Researcher: The target is a DRTGG domain-containing protein from a Clostridiaceae bacterium.

Target sequence: MAYQINHPLKVEEVISALSLNLITDIYDNREVSTGYCCDMLSWVISKLEATACWFTILNSLNVIAVATLSDCPMVVITECEGQIDPNVIVKAKEERVVICSTPMNSFMAACALHNLFNSSSED

Starting minibinder sequence: GPELARRAVEYVRRERNPELQVEVIRNFLQSGISYEEFEFVKELYRRGDFSPEAREAIREALAEAERDLAERYRRRRRQ

Co-folded model of the target and the binder:
């Protein structure tokens, strides 16, 4: 069963609403319509949907490679104050992968995104 | 699928970091690939210019993936 949302968001909207720390550029400000929390890279390659915001505690070059292969609209590194190896940042910019960080754990970040997808005037 | 396999091969061809080449191949091979996707990686391995260490690691990853594919094929045939 597909994950149901009231409305998709743009990368920029996700960043603003969740108060994410943007590490790269936004580039094409792509559409986000779901989320995915996973730290097992082979599983991410298998399961990540094309419009998913990917939440992960991983912060290595491998994250950039997997995001590139999956062509995902954004990666949010969770439980992270923004201290990322400069080599990872350079690689992300080369591959035009959107990287953000947040001190939230992946559960809290995913819940915030879910609420944003399904927010309405009835709030 | 075939599009993901093509992107993985393209990435590895242009990537210069041997460790990253190996990790991308290993994770892709572990992602539940088809026989067709496996053939893409085998061709990349044959034609690629890898360090000796990377070649050994990729060879091992391919051997493991081949066993996993064979096992999955046997299960499907029994069903």
């Amino acid at each position: 069963m597909a994950y149901q949302i009231n409305h998709p968001l743009k990368v920029e909207e996700v960043i603003s609403a969740l108060s994410l720390n943007l590490i790269t550029d936004i580039y094409d400000n792509r559409e986000v319509s779901t989320g995915y929390c996973c730290d097992m890279l082979s599983w991410v390659i298998s399961k990540l949907e094309a419009t998913a915001c990917w939440f992960t505690i991983l912060n290595s070059l491998n994250v950039i490679a997997v995001a590139t292969l999956s062509d995902c609209p954004m990666v949010v590194i969770t439980e992270c104050e923004g201290q990322i190896d400069p080599n990872v940042i350079v690689k992300a910019k080369e591959e035009r992968v959107v990287i953000c960080s947040t001190p939230m754990n992946s559960f809290m970040a995913a819940c915030a995104l879910h609420n944003l997808f399904n927010s309405s005037s009835e709030d | 699928g075939p599009e993901l396999a093509r992107r993985a091969v393209e990435y590895v061809r242009r990537e210069r970091n041997p460790e990253l080449q190996v990790e991308v191949i290993r994770n892709f091979l572990q992602s539940g690939i088809s026989y067709e996707e496996f053939e893409f990686v085998k061709e990349l391995y044959r034609r690629g210019d890898f360090s000796p260490e990377a070649r050994e690691a990729i060879r091992e990853a391919l051997a493991e993936a081949e066993r996993d594919l064979a096992e999955r094929y046997r299960r499907r045939r029994r069903q």

Every structure and binding effect discussed here is computed, not measured.

What does L4W+A8I+L20G, in the binder's first two helices, do?

Modeller: Predicted binding is greatly reduced. Binder W4 still meets target L69 but trades I45 for S70, and I8 rests on L69 as the alanine does. Glycine at 20 gives up the leucine's contacts with target L61, N62 and A65. Removing that nonpolar side chain and loosening the helix could both be costly, though the three mutations are not separated. The starting design remains the template.

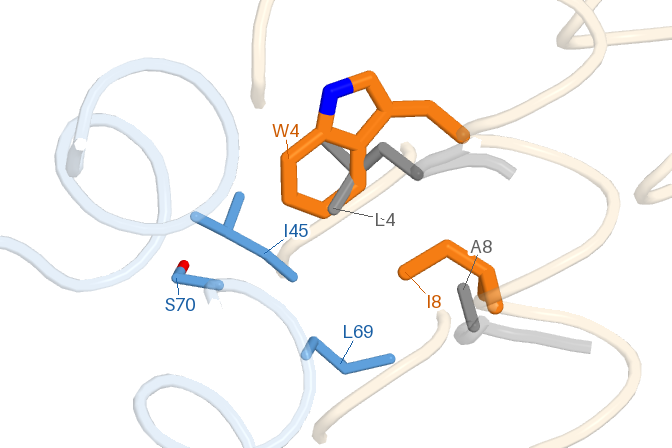
L4W and A8I near target I45, L69 and S70, with old side chains gray, new ones orange and target residues blue. The close-ups each come from a single predicted structure, whose polar contacts are dashed; the text goes by what most predictions agree on, which may be fewer bonds.

Researcher: What about Y11T+E15D+N27T, in helix 1, the following loop and helix 2?

Modeller: This variant sharply reduces predicted binding and has no reliable placement on the target. In the template, binder Y11 covers target A65, T68 and L69, E15 forms a salt bridge with target K91, and N27 lies against target L41 and S42, hydrogen bonding to the S42 backbone. Threonine probably cannot cover what the ring does, and aspartate has less reach than glutamate.

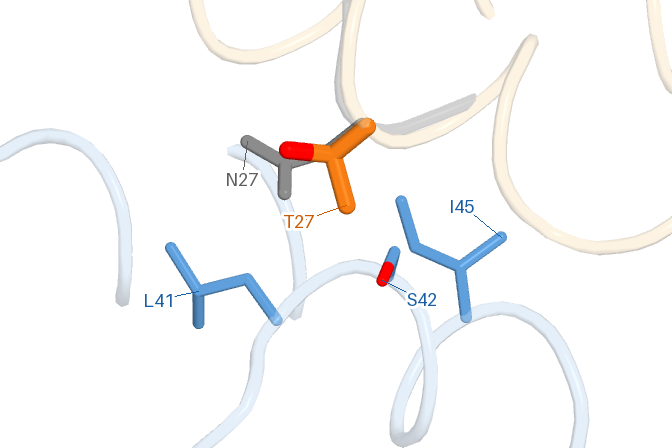
N27T laid onto the template's pose, beside target L41, S42 and I45.

Researcher: And L20F+E23D+N27D, all in helix 2?

Modeller: Predicted binding is much reduced, and the binder's position is too uncertain to assign new contacts. The original L20 and E23 both touch target N62. A rigid ring at 20 may fit poorly there, while D27 would bring a charge close to nonpolar target L41. No single mutation can be blamed.

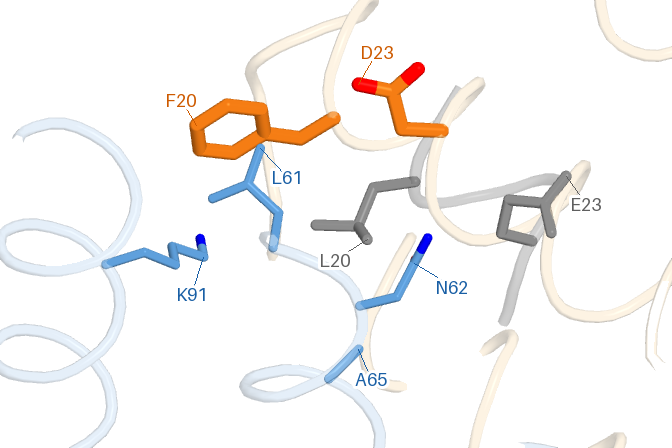
L20F and E23D with target L61, N62, A65 and K91.

Researcher: How does A8K+V24D+N27L, across helices 1 and 2, fare?

Modeller: There is a large reduction in predicted binding, and the binder shifts. Its A8 and V24 originally sit against target L69. K8 keeps that contact, D24 only grazes target A65 and L69, and L27 meets target V66. Binder L4 leaves target I45 and L69 for D71, and binder R7 swaps its hydrogen bond to L69 for a salt bridge with D71. Putting charges against a nonpolar patch plausibly drives the shift.

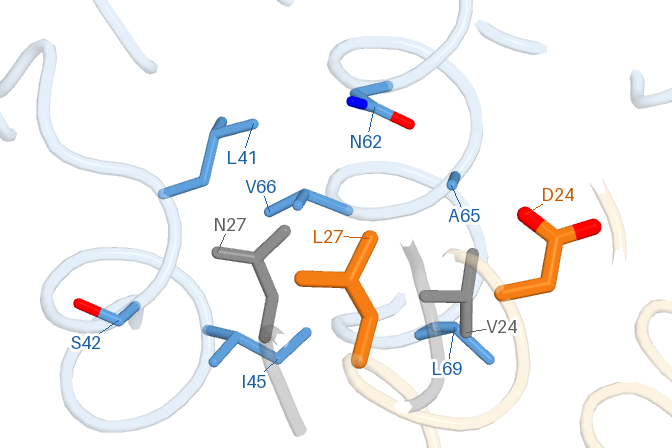
N27L and V24D among target L41, S42, A65, V66 and L69.

Researcher: What happens with N27I alone, in helix 2?

Modeller: Predicted binding is improved. The asparagine's hydrogen bond to target S42 goes, but isoleucine keeps the contact with L41 and adds I45, N62 and V66. A branched hydrocarbon appears to suit this largely nonpolar site better than an amide. Elsewhere, binder L4 loses target L69, L20 loses target N62, and S31 exchanges target I45 for S42. This variant becomes the template.

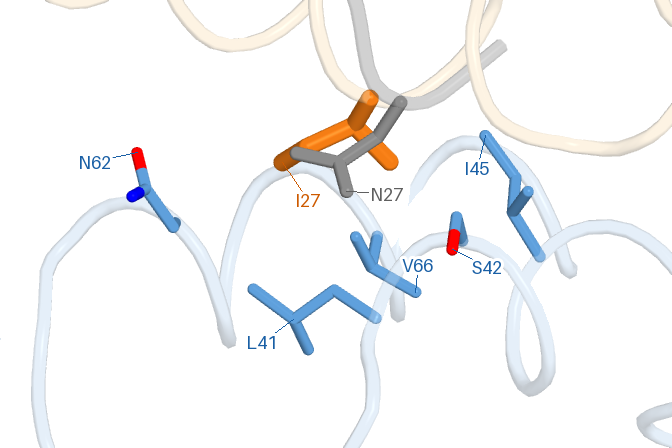
N27I with target L41, S42, I45, N62 and V66.

Researcher: What does L4I+E15Q+S31L do, in helix 1 and two loops?

Modeller: It strongly reduces predicted binding. Binder I4 adds target L69 to I45, and L31 spreads from target S42 onto I45 and S46. However, Q15 offers target K91 a hydrogen bond in place of a salt bridge, and binder E23 loses target N62. The added nonpolar contact may fit poorly or fail to repay those losses.

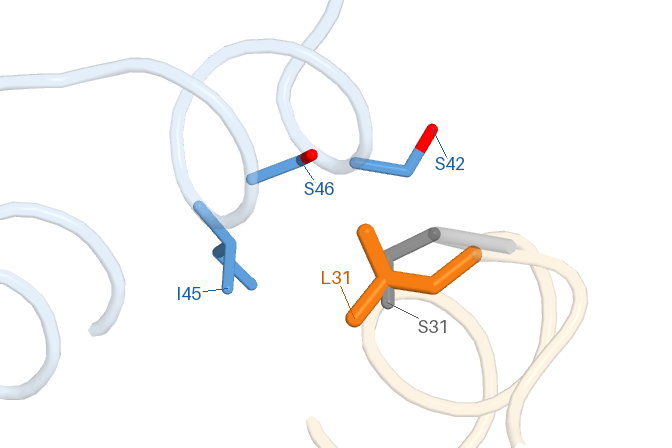
S31L next to target S42, I45 and S46.

Researcher: And R7A+E15F+L20Y, running from helix 1 to helix 2?

Modeller: Predicted binding is reduced by a wide margin, with no dependable bound arrangement. Template R7 lies along target L69 and hydrogen bonds to its backbone, which an alanine side chain cannot do. F15 has no charge to pair with target K91, and Y20 puts a larger ring where leucine meets target L61. Any of these could contribute.

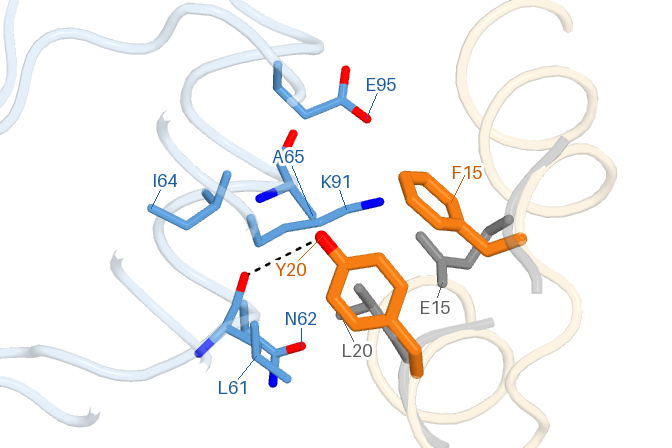
L20Y and E15F near target L61, N62, A65, K91 and E95.

Researcher: What about Y11F, in helix 1?

Modeller: Predicted binding is essentially unchanged. Phenylalanine covers target A65, T68 and L69 just as tyrosine does and also touches E95, while binder L4 regains target L69. The hydroxyl therefore seems dispensable as long as the ring remains. The template keeps Y11.

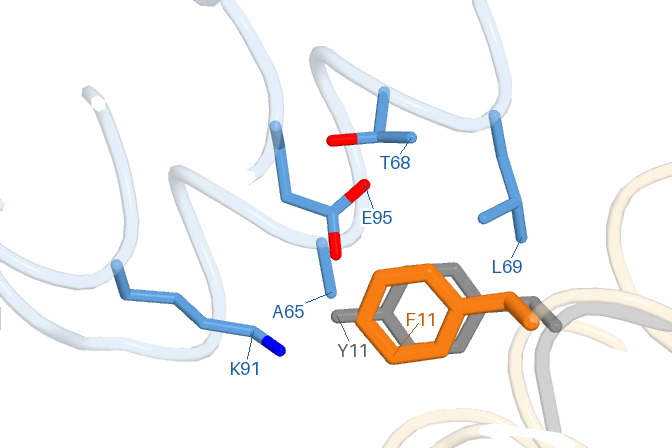
Y11F with target A65, T68, L69, K91 and E95.

Researcher: How does E23D+Q30N+R77A, in helices 2 and 4, compare?

Modeller: It improves predicted binding. Binder D23 keeps the glutamate's contact with target N62 and adds a hydrogen bond to it. N30, like the glutamine, only brushes target S42, and position 77 has no lasting contact either way. Binder L20 also recovers target N62, and I27 gains a backbone hydrogen bond to target S42. The shorter acid at 23 is a plausible cause, but it is not isolated. All three mutations join N27I in the template.

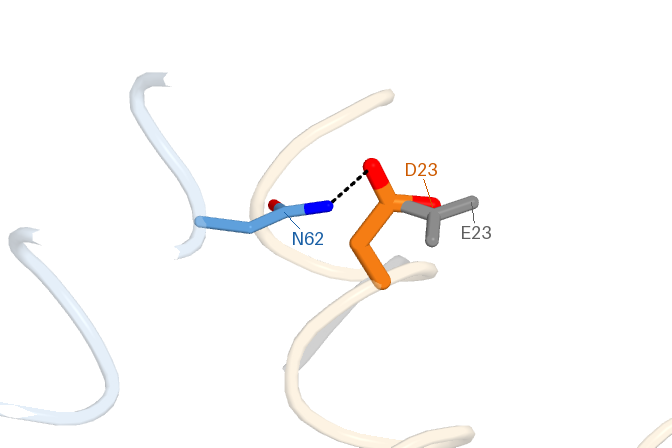
E23D beside target N62.

Researcher: What does Y11F do on this template?

Modeller: Again, predicted binding stays about the same. Either ring in helix 1 lies across target A65, T68 and L69, which supports the idea that the hydroxyl adds little. Tyrosine stays.

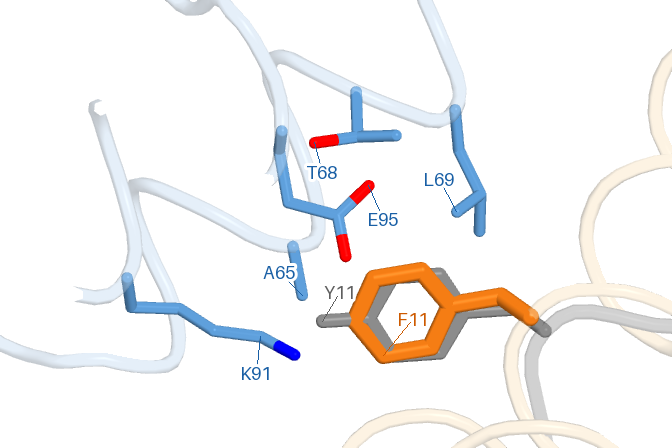
Y11F near target A65, T68 and L69.

Researcher: And L20M+D23P+S31F, in helix 2 and the loop after it?

Modeller: Predicted binding is heavily reduced, and the docking is unreliable. Proline removes the side chain that hydrogen bonds to target N62 and may distort the helix. Methionine is more flexible than the leucine that meets target L61 and N62, and phenylalanine is far bulkier than the serine beside target S42. Their separate costs are unknown.

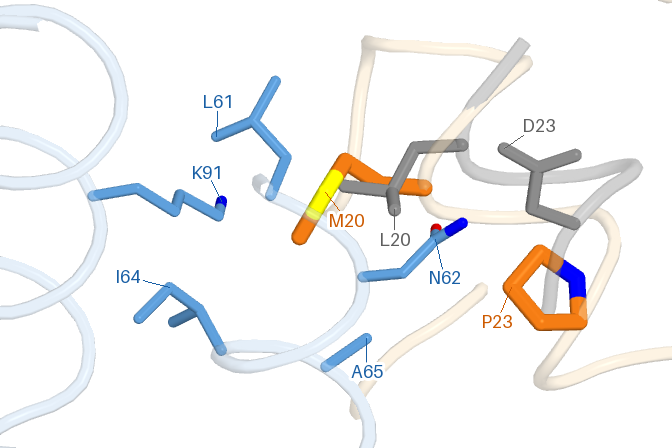
L20M and D23P with target L61, N62, I64 and A65.

Researcher: What about Y73E, in helix 4?

Modeller: It leaves predicted binding practically unchanged. Neither residue makes a persistent contact with the target, which probably explains why swapping a ring for an acid matters so little. The mutation is not carried forward.

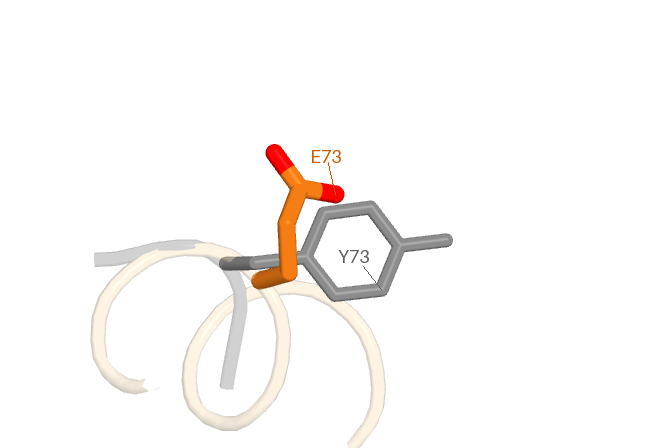
Y73E, with no target residue close enough to draw.

Researcher: How about Y11F+F40M+E60R, in helices 1, 3 and 4?

Modeller: Predicted binding is about level with the template, which stays as it is. Binder F11 preserves the contacts with target A65, T68 and L69. Binder positions 40 and 60 do not engage the target before or after, so even the charge reversal appears tolerated.

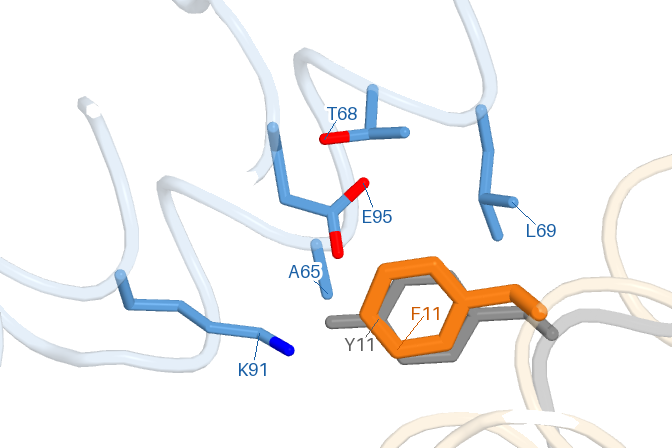
Y11F alongside target A65, T68, L69, K91 and E95.

Researcher: What comes of L4M+E15Y+N17H, in helix 1 and the adjoining loop?

Modeller: Predicted binding is greatly reduced. Binder M4 reaches target L69 as well as I45, and S31 gains a backbone hydrogen bond to target S46. Y15 leans on target K91 without the salt bridge, and H17 loses the asparagine's faint contact with target L61. As with the E15Q variant, extra contacts elsewhere may not make up for the missing charge pair.

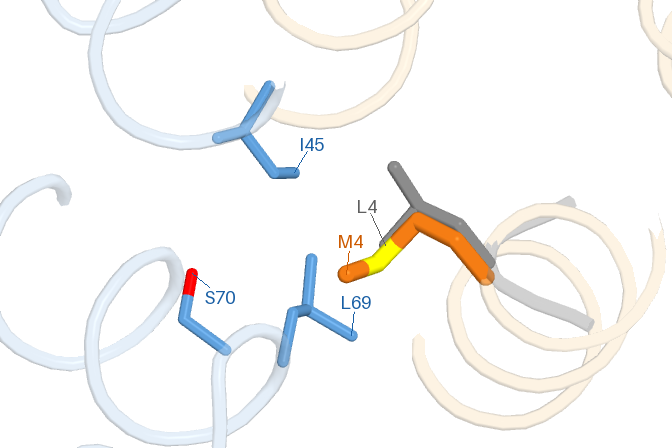
L4M near target I45, L69 and S70.

Researcher: And L4D+R7F+L20I, in helices 1 and 2?

Modeller: The variant shows much reduced predicted binding. Binder D4 loses the leucine's contact with target I45, and binder I27 loses I45 too. F7 only skims target L69, without the arginine's hydrogen bonds to the T68 and L69 backbone. I20 holds target L61 but not N62. Both nonpolar cover and polar anchoring are eroded, and either could matter.

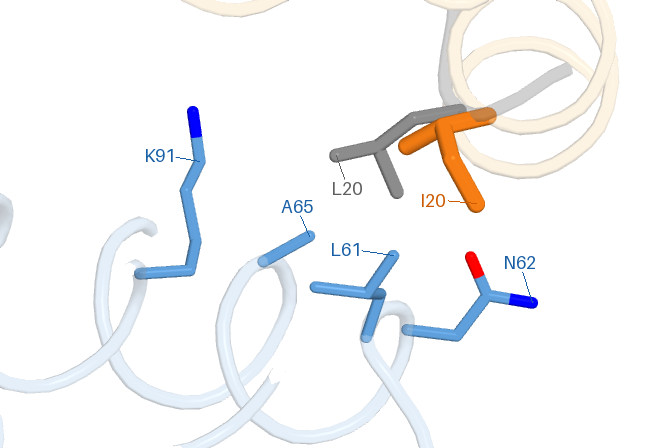
L20I with target L61, N62, A65 and K91.

Researcher: What does R7T+R14L+E15R do, in helix 1 and the next loop?

Modeller: Predicted binding is steeply reduced, and no trustworthy complex emerges. Threonine is probably too short to reach the backbone of target T68 and L69. Leucine cannot replace binder R14's salt bridge with target E95, and R15 would face target K91 with a like charge.

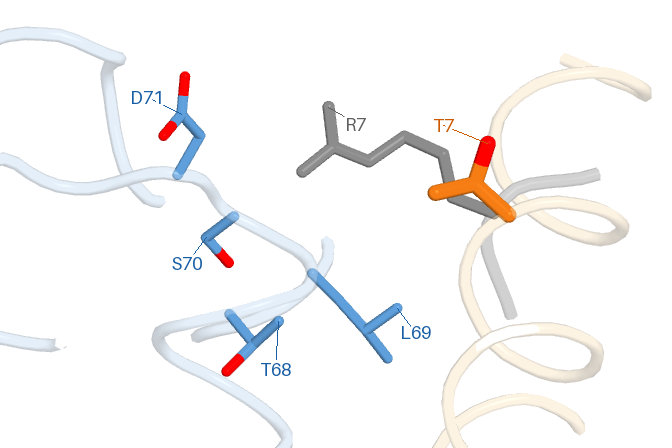
R7T laid onto the template's pose, near target T68, L69, S70 and D71.

Researcher: What about E10A, in helix 1?

Modeller: There is no appreciable change in predicted binding. Although this helix lines the interface, neither glutamate nor alanine at 10 stays in touch with the target, and alanine generally suits a helix. The template retains E10.

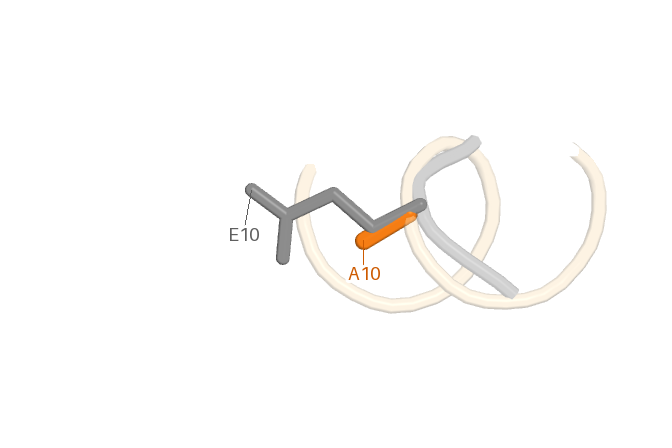
E10A, with no target residue near enough to show.

Researcher: How does E15K+N17P+R26Q, in the first loop and helix 2, fare?

Modeller: Predicted binding is markedly reduced, far below the template's. Binder K15 loses the salt bridge with target K91 and may be repelled by it. P17 and Q26 give up marginal contacts with target L61 and S42, respectively, and binder I27 loses its backbone hydrogen bond to S42. The charge reversal is a likely contributor, though proline could also reshape the loop.

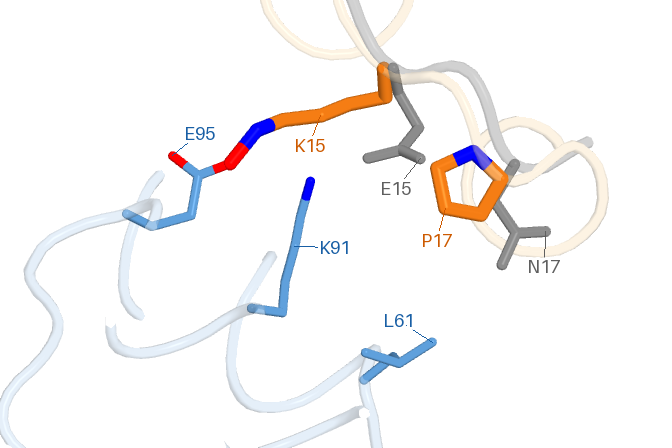
E15K and N17P with target L61, K91 and E95.

Researcher: And R14N, in helix 1?

Modeller: Predicted binding is roughly unchanged. The salt bridge with target E95 disappears and asparagine makes no stable contact in its place, so this charge pair seems to contribute little. The template keeps R14.

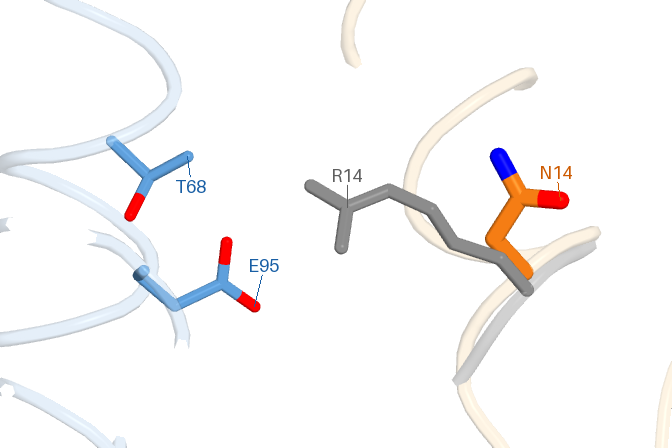
R14N near target T68 and E95.

Researcher: Which design is best overall?

Modeller: The one carrying E23D+N27I+Q30N+R77A. Its predicted binding is improved over the start, and its interface is modelled with confidence.

Final sequence: GPELARRAVEYVRRERNPELQVDVIRIFLNSGISYEEFEFVKELYRRGDFSPEAREAIREALAEAERDLAERYRRRARQ

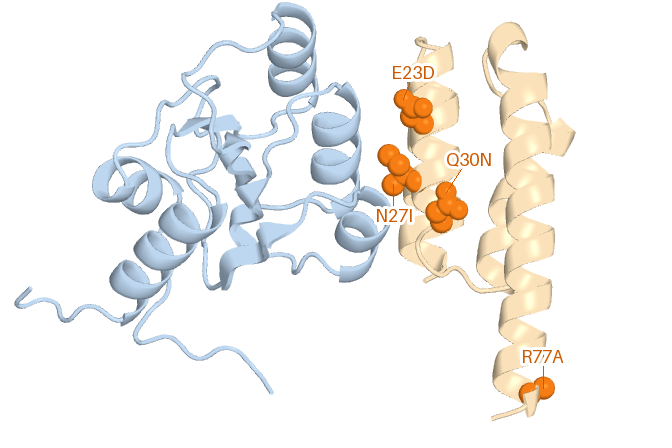
The final complex, with the target pale blue, the binder pale orange and side chains that differ from the start as orange spheres.

Researcher: What does this target want from a binder?

Modeller: The predictions favor nonpolar side chains on two helices, supported by polar contacts. The clearest case is isoleucine at binder position 27, against target L41, I45, N62 and V66. At 11, tyrosine and phenylalanine serve about equally over target A65, T68 and L69.

Other preferences rest on combined mutations and are less certain: leucine at 4 against target I45, leucine at 20 against target L61 and N62, and a small serine at 31 beside target S42. The favored polar partners are arginine at 7 for the backbone of target T68 and L69, glutamate at 15 for target K91, and aspartate at 23 for target N62. Binder positions 10, 14, 40, 60 and 73 tolerate the changes E10A, R14N, F40M+E60R and Y73E.

The predictions argue against charges at binder positions 4, 8, 24 and 27, glycine or proline within helix 2, and removing the acid at 15. Extra contacts alone do not ensure improved predicted binding.